Side-chain swaps in a minibinder against a tautomerase-like protein

A site made of strands, helices and loops poses a mixed chemical problem: a binder must cover greasy side chains while finding partners for the polar groups it takes out of water. The target here is a 4-oxalocrotonate tautomerase-like domain-containing protein from Bacillales, and the binder is a 76-residue minibinder.

Target sequence: MPIINIDCWEGFNEEQKKEWIKELTVVTNKLFNIPPDKILVILRDTPLINWGQAGAVAADPDFLENSRITELKLEA

Starting binder: SQPKKFKEQALRLLRFERRLMRGGSANAVFTFDFSKSELDVDNPAEIVAEAQAEVEAEAAGEYDGSEATLIVNIVQ

This is the structural model for those sequences.
Amino acid sequence: MPIINIDCWEGFNEEQKKEWIKELTVVTNKLFNIPPDKILVILRDTPLINWGQAGAVAADPDFLENSRITELKLEA
Amino acid sequence: SQPKKFKEQALRLLRFERRLMRGGSANAVFTFDFSKSELDVDNPAEIVAEAQAEVEAEAAGEYDGSEATLIVNIVQ
């Protein structure tokens, strides 16, 4: 039984989330020949303050730039 | 094995997901856990990476300063 875990930013409404779950089930059934009742999809809304990349937090206005750094500064 | 069909379905999912995420300037991480399942395609992670690059290239023409990211992890 495959498990599809979705971690996404908060802000999607109920209809959008239902569409995601349905489309992932359809694609997984077609691509992997797995019956729909064996496809588990778990969707988790993540508050932006809980979402980090490269040490930047998604709730911050500069997240887009600061989440793409490839080196961290050394601190003494 | 149906790598062309798999890529086509991955492209459809990625384009659909990008359309949904435009409404929120959001990120999502999709993790496909197939550790207990059989895959009917070789190198599924590579095929998804190709599809992701195509979707990102399409989005480059809409340079609006926000970026939606779909990450698909395939665990075997």

All structures and outcomes are computed rather than measured, with each effect drawn from a comparison of predicted interfaces. Every variant is built on the best design so far and judged against it. Swaps are always in the binder, and target residues are identified as such.

1. V29K+T31M puts a lysine and a methionine in place of two beta-branched residues on the binder's first strand. The starting design has no reliable placement on the target, so neither old residue has contacts to assign. The result is a predicted loss, and the start is retained. The variant cannot be placed either, which leaves no contacts to explain the difference.

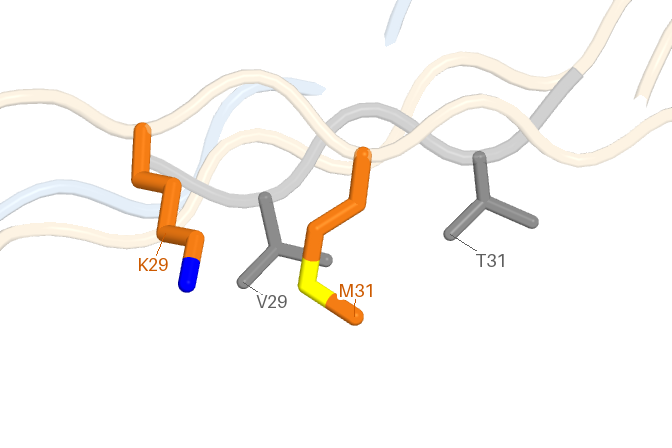
V29K+T31M, with the old binder laid onto the new pose, old side chains gray and new ones orange; target residues, blue in the close-ups, are too distant to be drawn here. Here and below, any dashes link polar atoms that lie close in one sampled model; a bond that most other predictions lack is treated as absent in the text.

2. N27R+F30T changes the same strand, lengthening an amide into an arginine and trading an aromatic ring for a small hydroxyl side chain. Again, the old contacts are unknown. Computed binding goes up sharply, and this becomes the best design so far. The binder now docks in a defined way. Its R27 pairs backbone to backbone with target W9, lies against target W9, W51 and F63, and hydrogen-bonds to target Q53 and S67, while its T30 touches target L24. Arginine plausibly suits this spot because it can rest on aromatic rings and still donate hydrogen bonds, despite the like charge of target R68 nearby. The credit, however, belongs to the two swaps together.

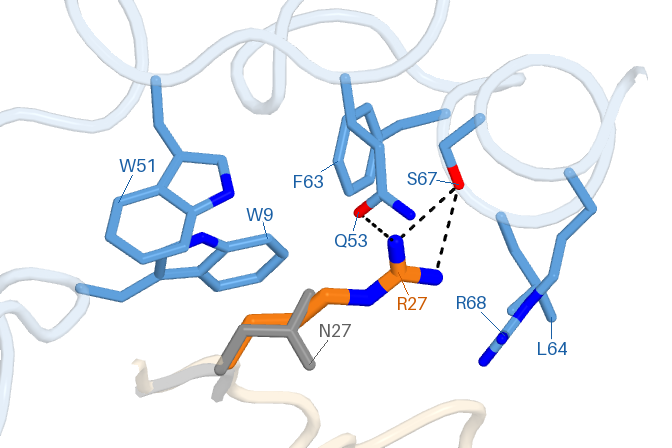
N27R among target W9, W51, Q53, F63, S67 and R68.

3. Y63D puts a short acid in place of a binder loop tyrosine that has no lasting contact with the target. The variant scores far below the best design so far and is dropped. The aspartate finds no partner either, but the interface shifts. Binder A26 leaves target F12, binder R27 loses its hydrogen bond to target S67, and binder E67 loses its salt bridge to target R68. New packing by binder Q9, L20 and M21 apparently fails to compensate, so the cost looks indirect.

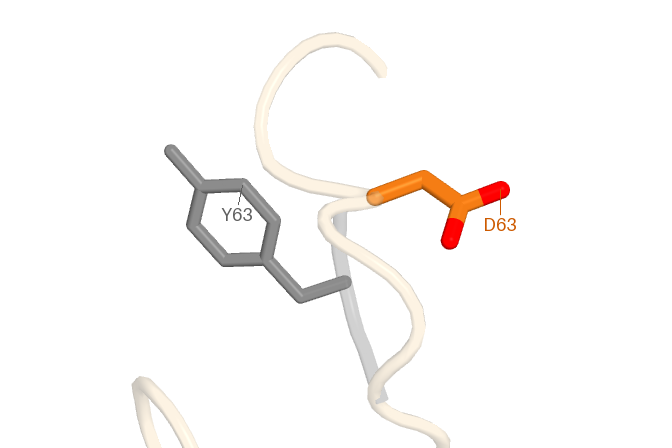
Y63D, with no target residue near enough to be drawn.

4. F6L+S35D+Y63D combines that loop swap with changes in the first helix and first strand. Binder F6 rests on target L31 and F32, whereas binder S35 and Y63 make no consistent contact. This combination comes out ahead in the prediction, and all three swaps are carried forward. Binder L6 and D35 do not engage the target, but binder D63 now forms a salt bridge with target R68. The bridge may help, although Y63D alone neither forms it nor gives a gain. The value of the aspartate seems to depend on one or both of its companions.

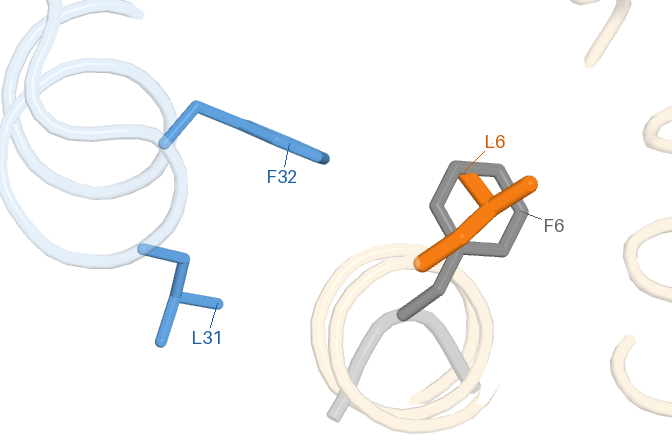
F6L beside target L31 and F32.

5. V29Y+D63Q+E67Y adds two aromatic rings and removes two acids. Binder V29 pairs with the backbone of target D7 and touches target W51. Both acids form salt bridges with target R68, and binder E67 also hydrogen-bonds to target Q53. A large predicted loss follows, and the swaps are discarded. Binder Y29 preserves the valine's contacts, but Q63 and Y67 disengage, and binder R27 loses its hold on target Q53, F63 and S67. Stripping negative charge from around two neighboring arginines may unsettle this region, though the added bulk could also contribute.

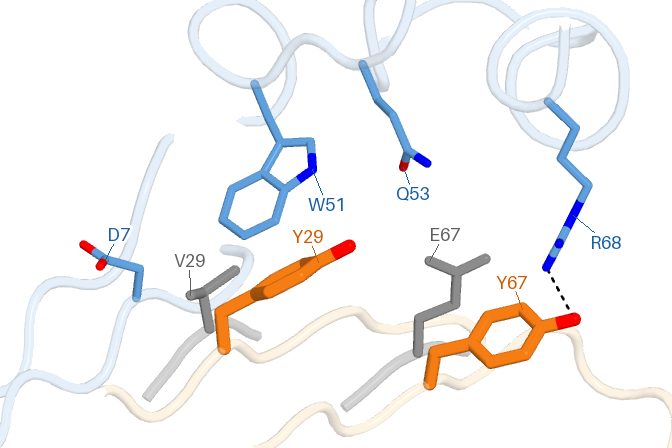
V29Y and E67Y with target D7, W51, Q53 and R68.

6. E67Y alone replaces the third-strand glutamate that reaches target Q53 and R68. This variant is predicted to bind worse, so the glutamate stays. The tyrosine makes no stable contact, and the hydrogen bond from binder R27 to target S67 disappears. Either the missing charge or the bulky ring could be responsible. The milder loss than in variant 5 suggests that V29Y, D63Q or both add a cost there.

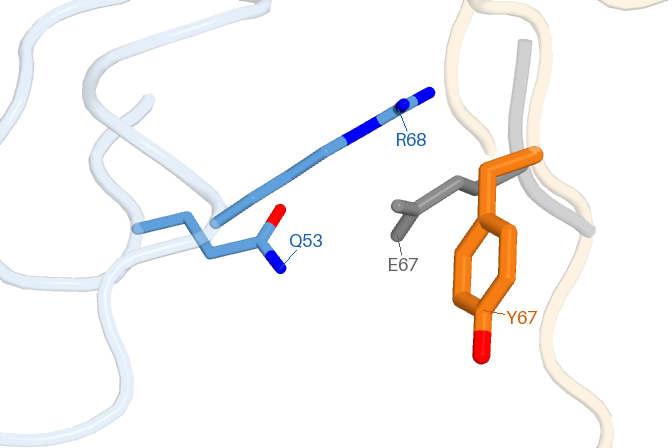
E67Y near target Q53 and R68.

7. E17M+R27F makes two charged positions hydrophobic. Binder E17, on the first helix, lies against target W20 and hydrogen-bonds to it, while binder R27 occupies the aromatic and polar site around target W9, W51 and Q53. Computed binding goes down steeply, and neither swap is kept. The binder no longer has a dependable docking position. Phenylalanine cannot supply arginine's side-chain hydrogen bonds, a likely liability, but its effect is mixed with that of E17M.

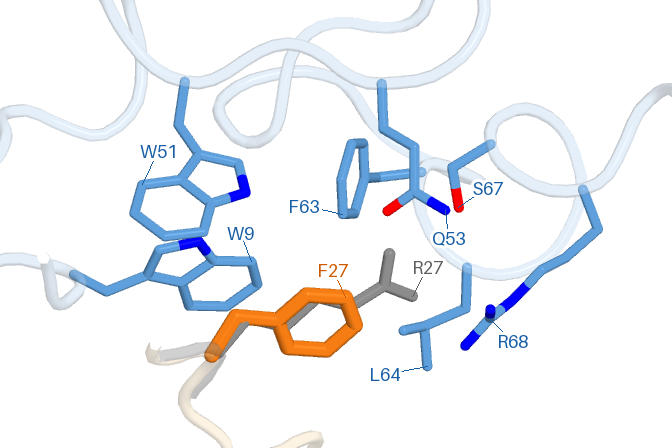
R27F with target W9, W51, Q53, F63, S67 and R68.

8. E17I+A26E+D33N alters the helix and two well-separated points on the first strand. Binder E17 engages target W20, binder A26 touches target F12, and binder D33 pairs with the backbone of target I3. The variant comes out far behind in the prediction and is set aside. Its placement is too uncertain for contacts to be read. Losing the hydrogen bond to tryptophan and putting an acid beside phenylalanine are both plausible costs, but neither is isolated.

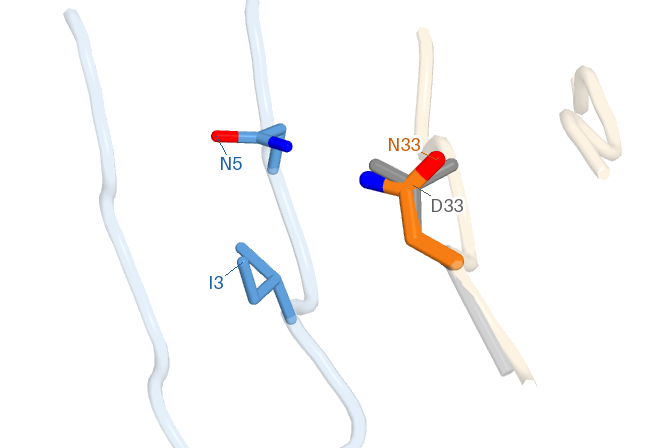
D33N alongside target I3 and N5.

9. E17M+S25T replaces the glutamate at target W20 and adds a methyl group to a loop serine that only grazes target W9. It scores below the best design so far, which stands. Binder M17 still lies against target W20, without the hydrogen bond, and binder T25 reaches target L64. The missing polar contact is a reasonable suspect. Since the binder remains docked with E17M here, R27F probably accounts for much of the larger loss in variant 7.

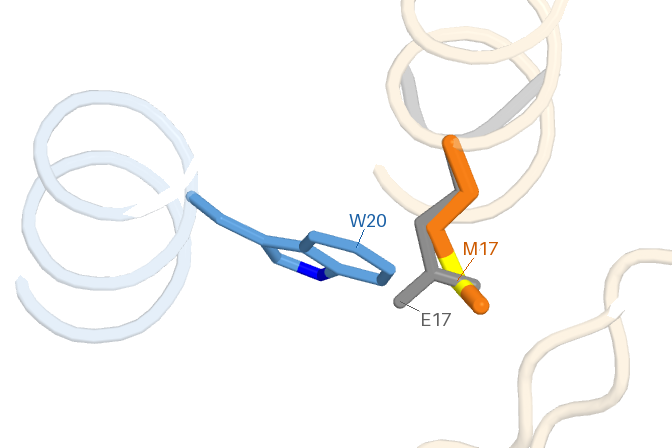
E17M next to target W20.

10. L13Y+F16Y introduces two tyrosines on the first helix, where binder L13 touches target L24 and binder F16 covers target E19, W20 and E23. Predicted binding is essentially unchanged, and the pair is not adopted. Binder Y13 keeps the contact with target L24 and hydrogen-bonds to target W20, while binder Y16 bonds to that tryptophan's backbone. Binder K5 and E8 gain contacts around target L31, but the salt bridge from binder R12 to target E23 is lost, as is packing by binder T30. The gains may simply offset the losses.

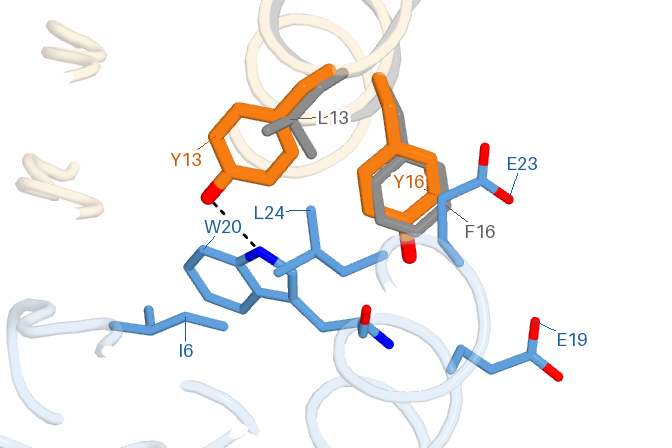
L13Y+F16Y with target I6, E19, W20, E23 and L24.

11. Q9Y+T31M+L39Y enlarges three side chains. Binder Q9, on the first helix, meets target V27 and L31; binder T31 pairs with the backbone of target N5; and binder L39, on the second strand, touches target F32. The prediction is about level, so the best design so far stays. Binder Y9 spreads over target V27, T28, L31 and F32 and hydrogen-bonds to the threonine, while the other two positions keep their partners. Packing along the first strand rearranges, with binder T30 and F32 leaving target L24, which may cancel any benefit.

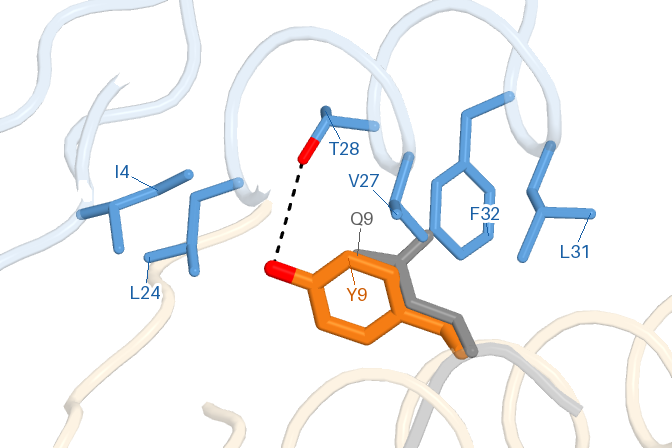
Q9Y with target V27, T28, L31 and F32.

12. D33E adds a methylene to the first-strand acid whose backbone pairs with target I3. Computed binding hardly moves, and the swap is not taken up. The glutamate makes the same main-chain hydrogen bond. That interaction does not involve the side chain, which probably explains why the length of the acid matters little.

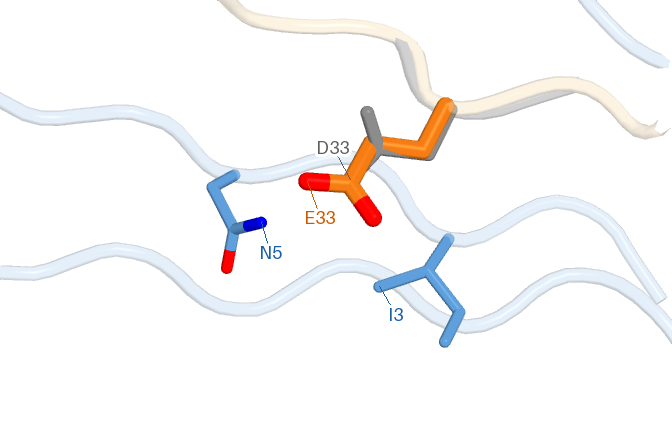
D33E opposite target I3 and N5.

13. A26K places a long, positively charged side chain where a first-strand alanine touches target F12. The variant scores about the same, and alanine is retained. The lysine lies along target G11 and F12, and binder E38 picks up a contact with target P2. There appears to be room for a longer residue here, but little reward for it.

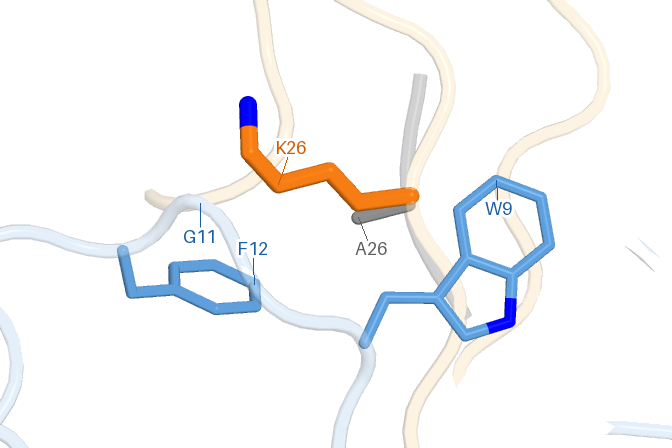
A26K near target W9, G11 and F12.

14. E17L changes only the helix glutamate that rests on and hydrogen-bonds to target W20. The outcome is a predicted loss, and the glutamate remains. Leucine merely brushes target W20 and L24. Contacts shift along the helix as well: binder R12 gives up its salt bridge to target E23, binder R12 and L13 both meet target L31, and binder Q9 trades its packing for a hydrogen bond to the target backbone. Together with variants 7, 8 and 9, this suggests that a polar partner for the tryptophan offers something hydrophobic contact cannot replace.

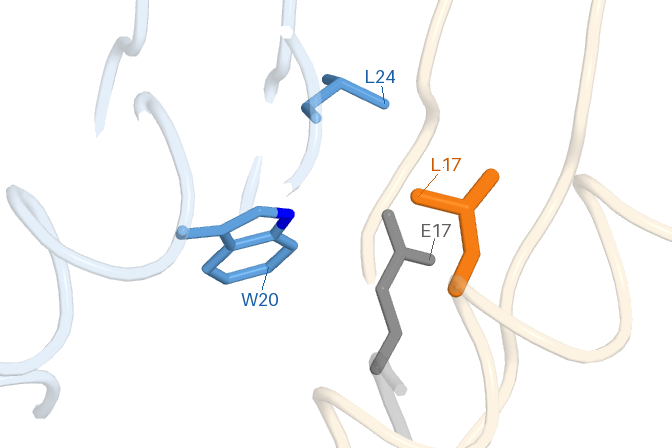
E17L beside target W20 and L24.

15. E67D shortens the acid that contacts target Q53 and R68. There is no appreciable change in predicted binding, so glutamate is kept. The aspartate holds neither contact steadily, which means their loss alone is unlikely to explain the result for E67Y. More probably, this position benefits from negative charge in the neighborhood, or accommodates a large ring poorly.

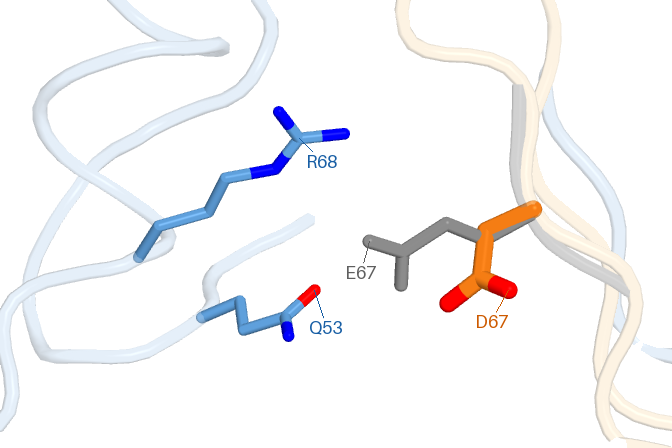
E67D with target Q53 and R68.

16. L39V+G65F trims the leucine touching target F32 and adds a ring to a loop glycine at the fringe of target L64 and R68. The pair comes out behind in the prediction and is dropped. Binder V39 still reaches target F32, and binder F65 settles on target L64. However, binder R27 loses its hydrogen bonds to target Q53 and S67, and binder D63 loses its bridge to target R68. The location of these losses points toward the bulkier, less flexible loop, though the valine cannot be cleared.

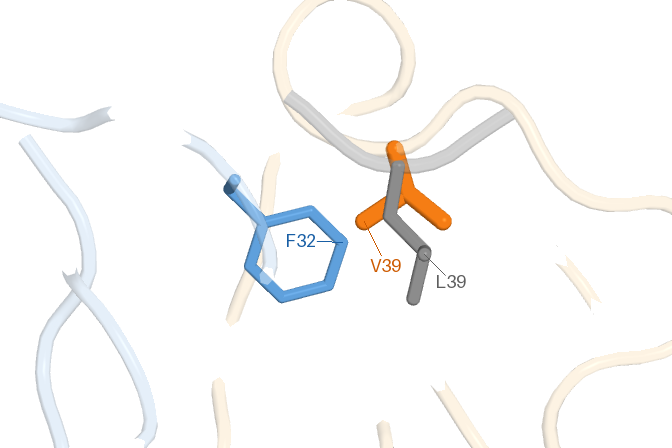
L39V next to target F32.

17. Q9L replaces the helix glutamine lying against target V27 and L31 with a nonpolar residue of similar size. This variant is predicted to bind better and becomes the best design so far. The leucine contacts target V27 and F32. Binder K5 now touches target F32 and hydrogen-bonds to the backbone of target L31, which binder E8 also meets, while binder T30 leaves target L24. Those secondary changes also appear in variant 10 without a gain, so the likelier cause is leucine's match to a greasy patch. Tyrosine in variant 11 may be too bulky or polar, or its benefit may be masked by the accompanying swaps.

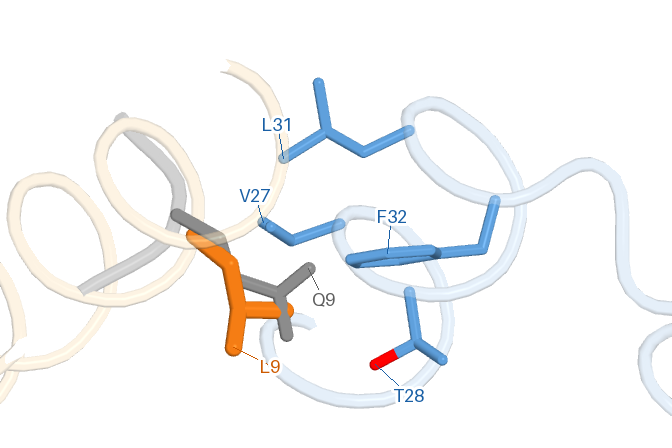
Q9L with target V27, T28, L31 and F32.

18. L13V+D33V puts valine at a helix position touching target L24 and at the strand position paired with target I3. Computed binding goes up, and both swaps are kept. Each valine preserves its predecessor's interaction, so the contacts do not explain the gain. Valine's preference for strands might steady the pairing at position 33, a benefit glutamate would not be expected to match, but L13V could equally contribute.

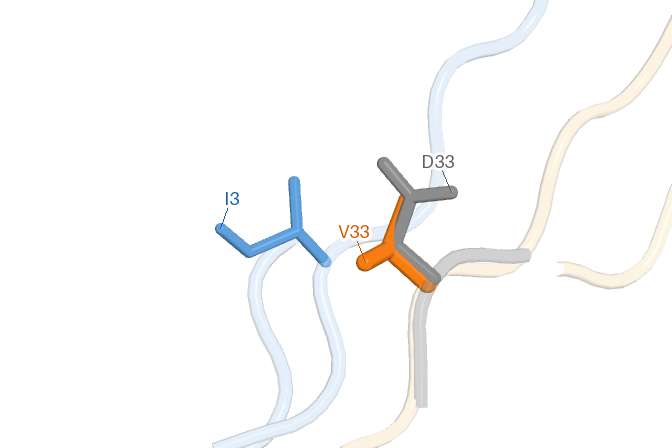
D33V opposite target I3.

The best design overall is variant 18, which carries F6L+Q9L+L13V+N27R+F30T+D33V+S35D+Y63D. It is predicted to bind far better than the start, and its interface is modelled with confidence.

Final binder: SQPKKLKELALRVLRFERRLMRGGSARAVTTFVFDKSELDVDNPAEIVAEAQAEVEAEAAGEDDGSEATLIVNIVQ

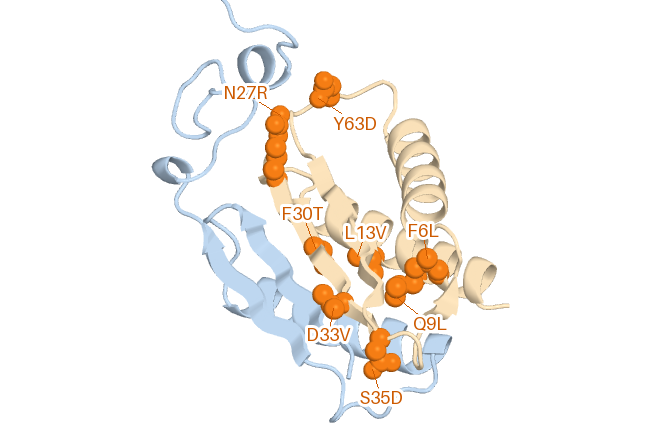
The whole final complex, with the target pale blue, the binder pale orange and side chains that differ from the start as orange spheres.

The predictions favor a binder that extends the target's sheet and lays a helix over the adjoining hydrophobic surface. Binder positions 27, 29, 31 and 33 pair through their backbones with target W9, D7, N5 and I3, respectively. Between and beyond them, binder A28, F32 and F34 supply nonpolar packing. Arginine is favored at position 27, where it combines aromatic contact with hydrogen bonds to target Q53 and S67, although it is never varied alone. Acids at binder positions 63 and 67 complement target R68, with the first dependent on its context and the second accepting either length.

On the helix, the predictions favor leucine at position 9 against target V27, L31 and F32, and glutamate at position 17 beside target W20. Valine at 13 and phenylalanine at 16 complete that face, though tyrosines are tolerated there. The changes to avoid are hydrophobic replacements at 17, tyrosine at 67, and combinations that remove binder R27 or disturb its hydrogen bonds. Larger side chains that merely add contacts bring no dependable predicted gain.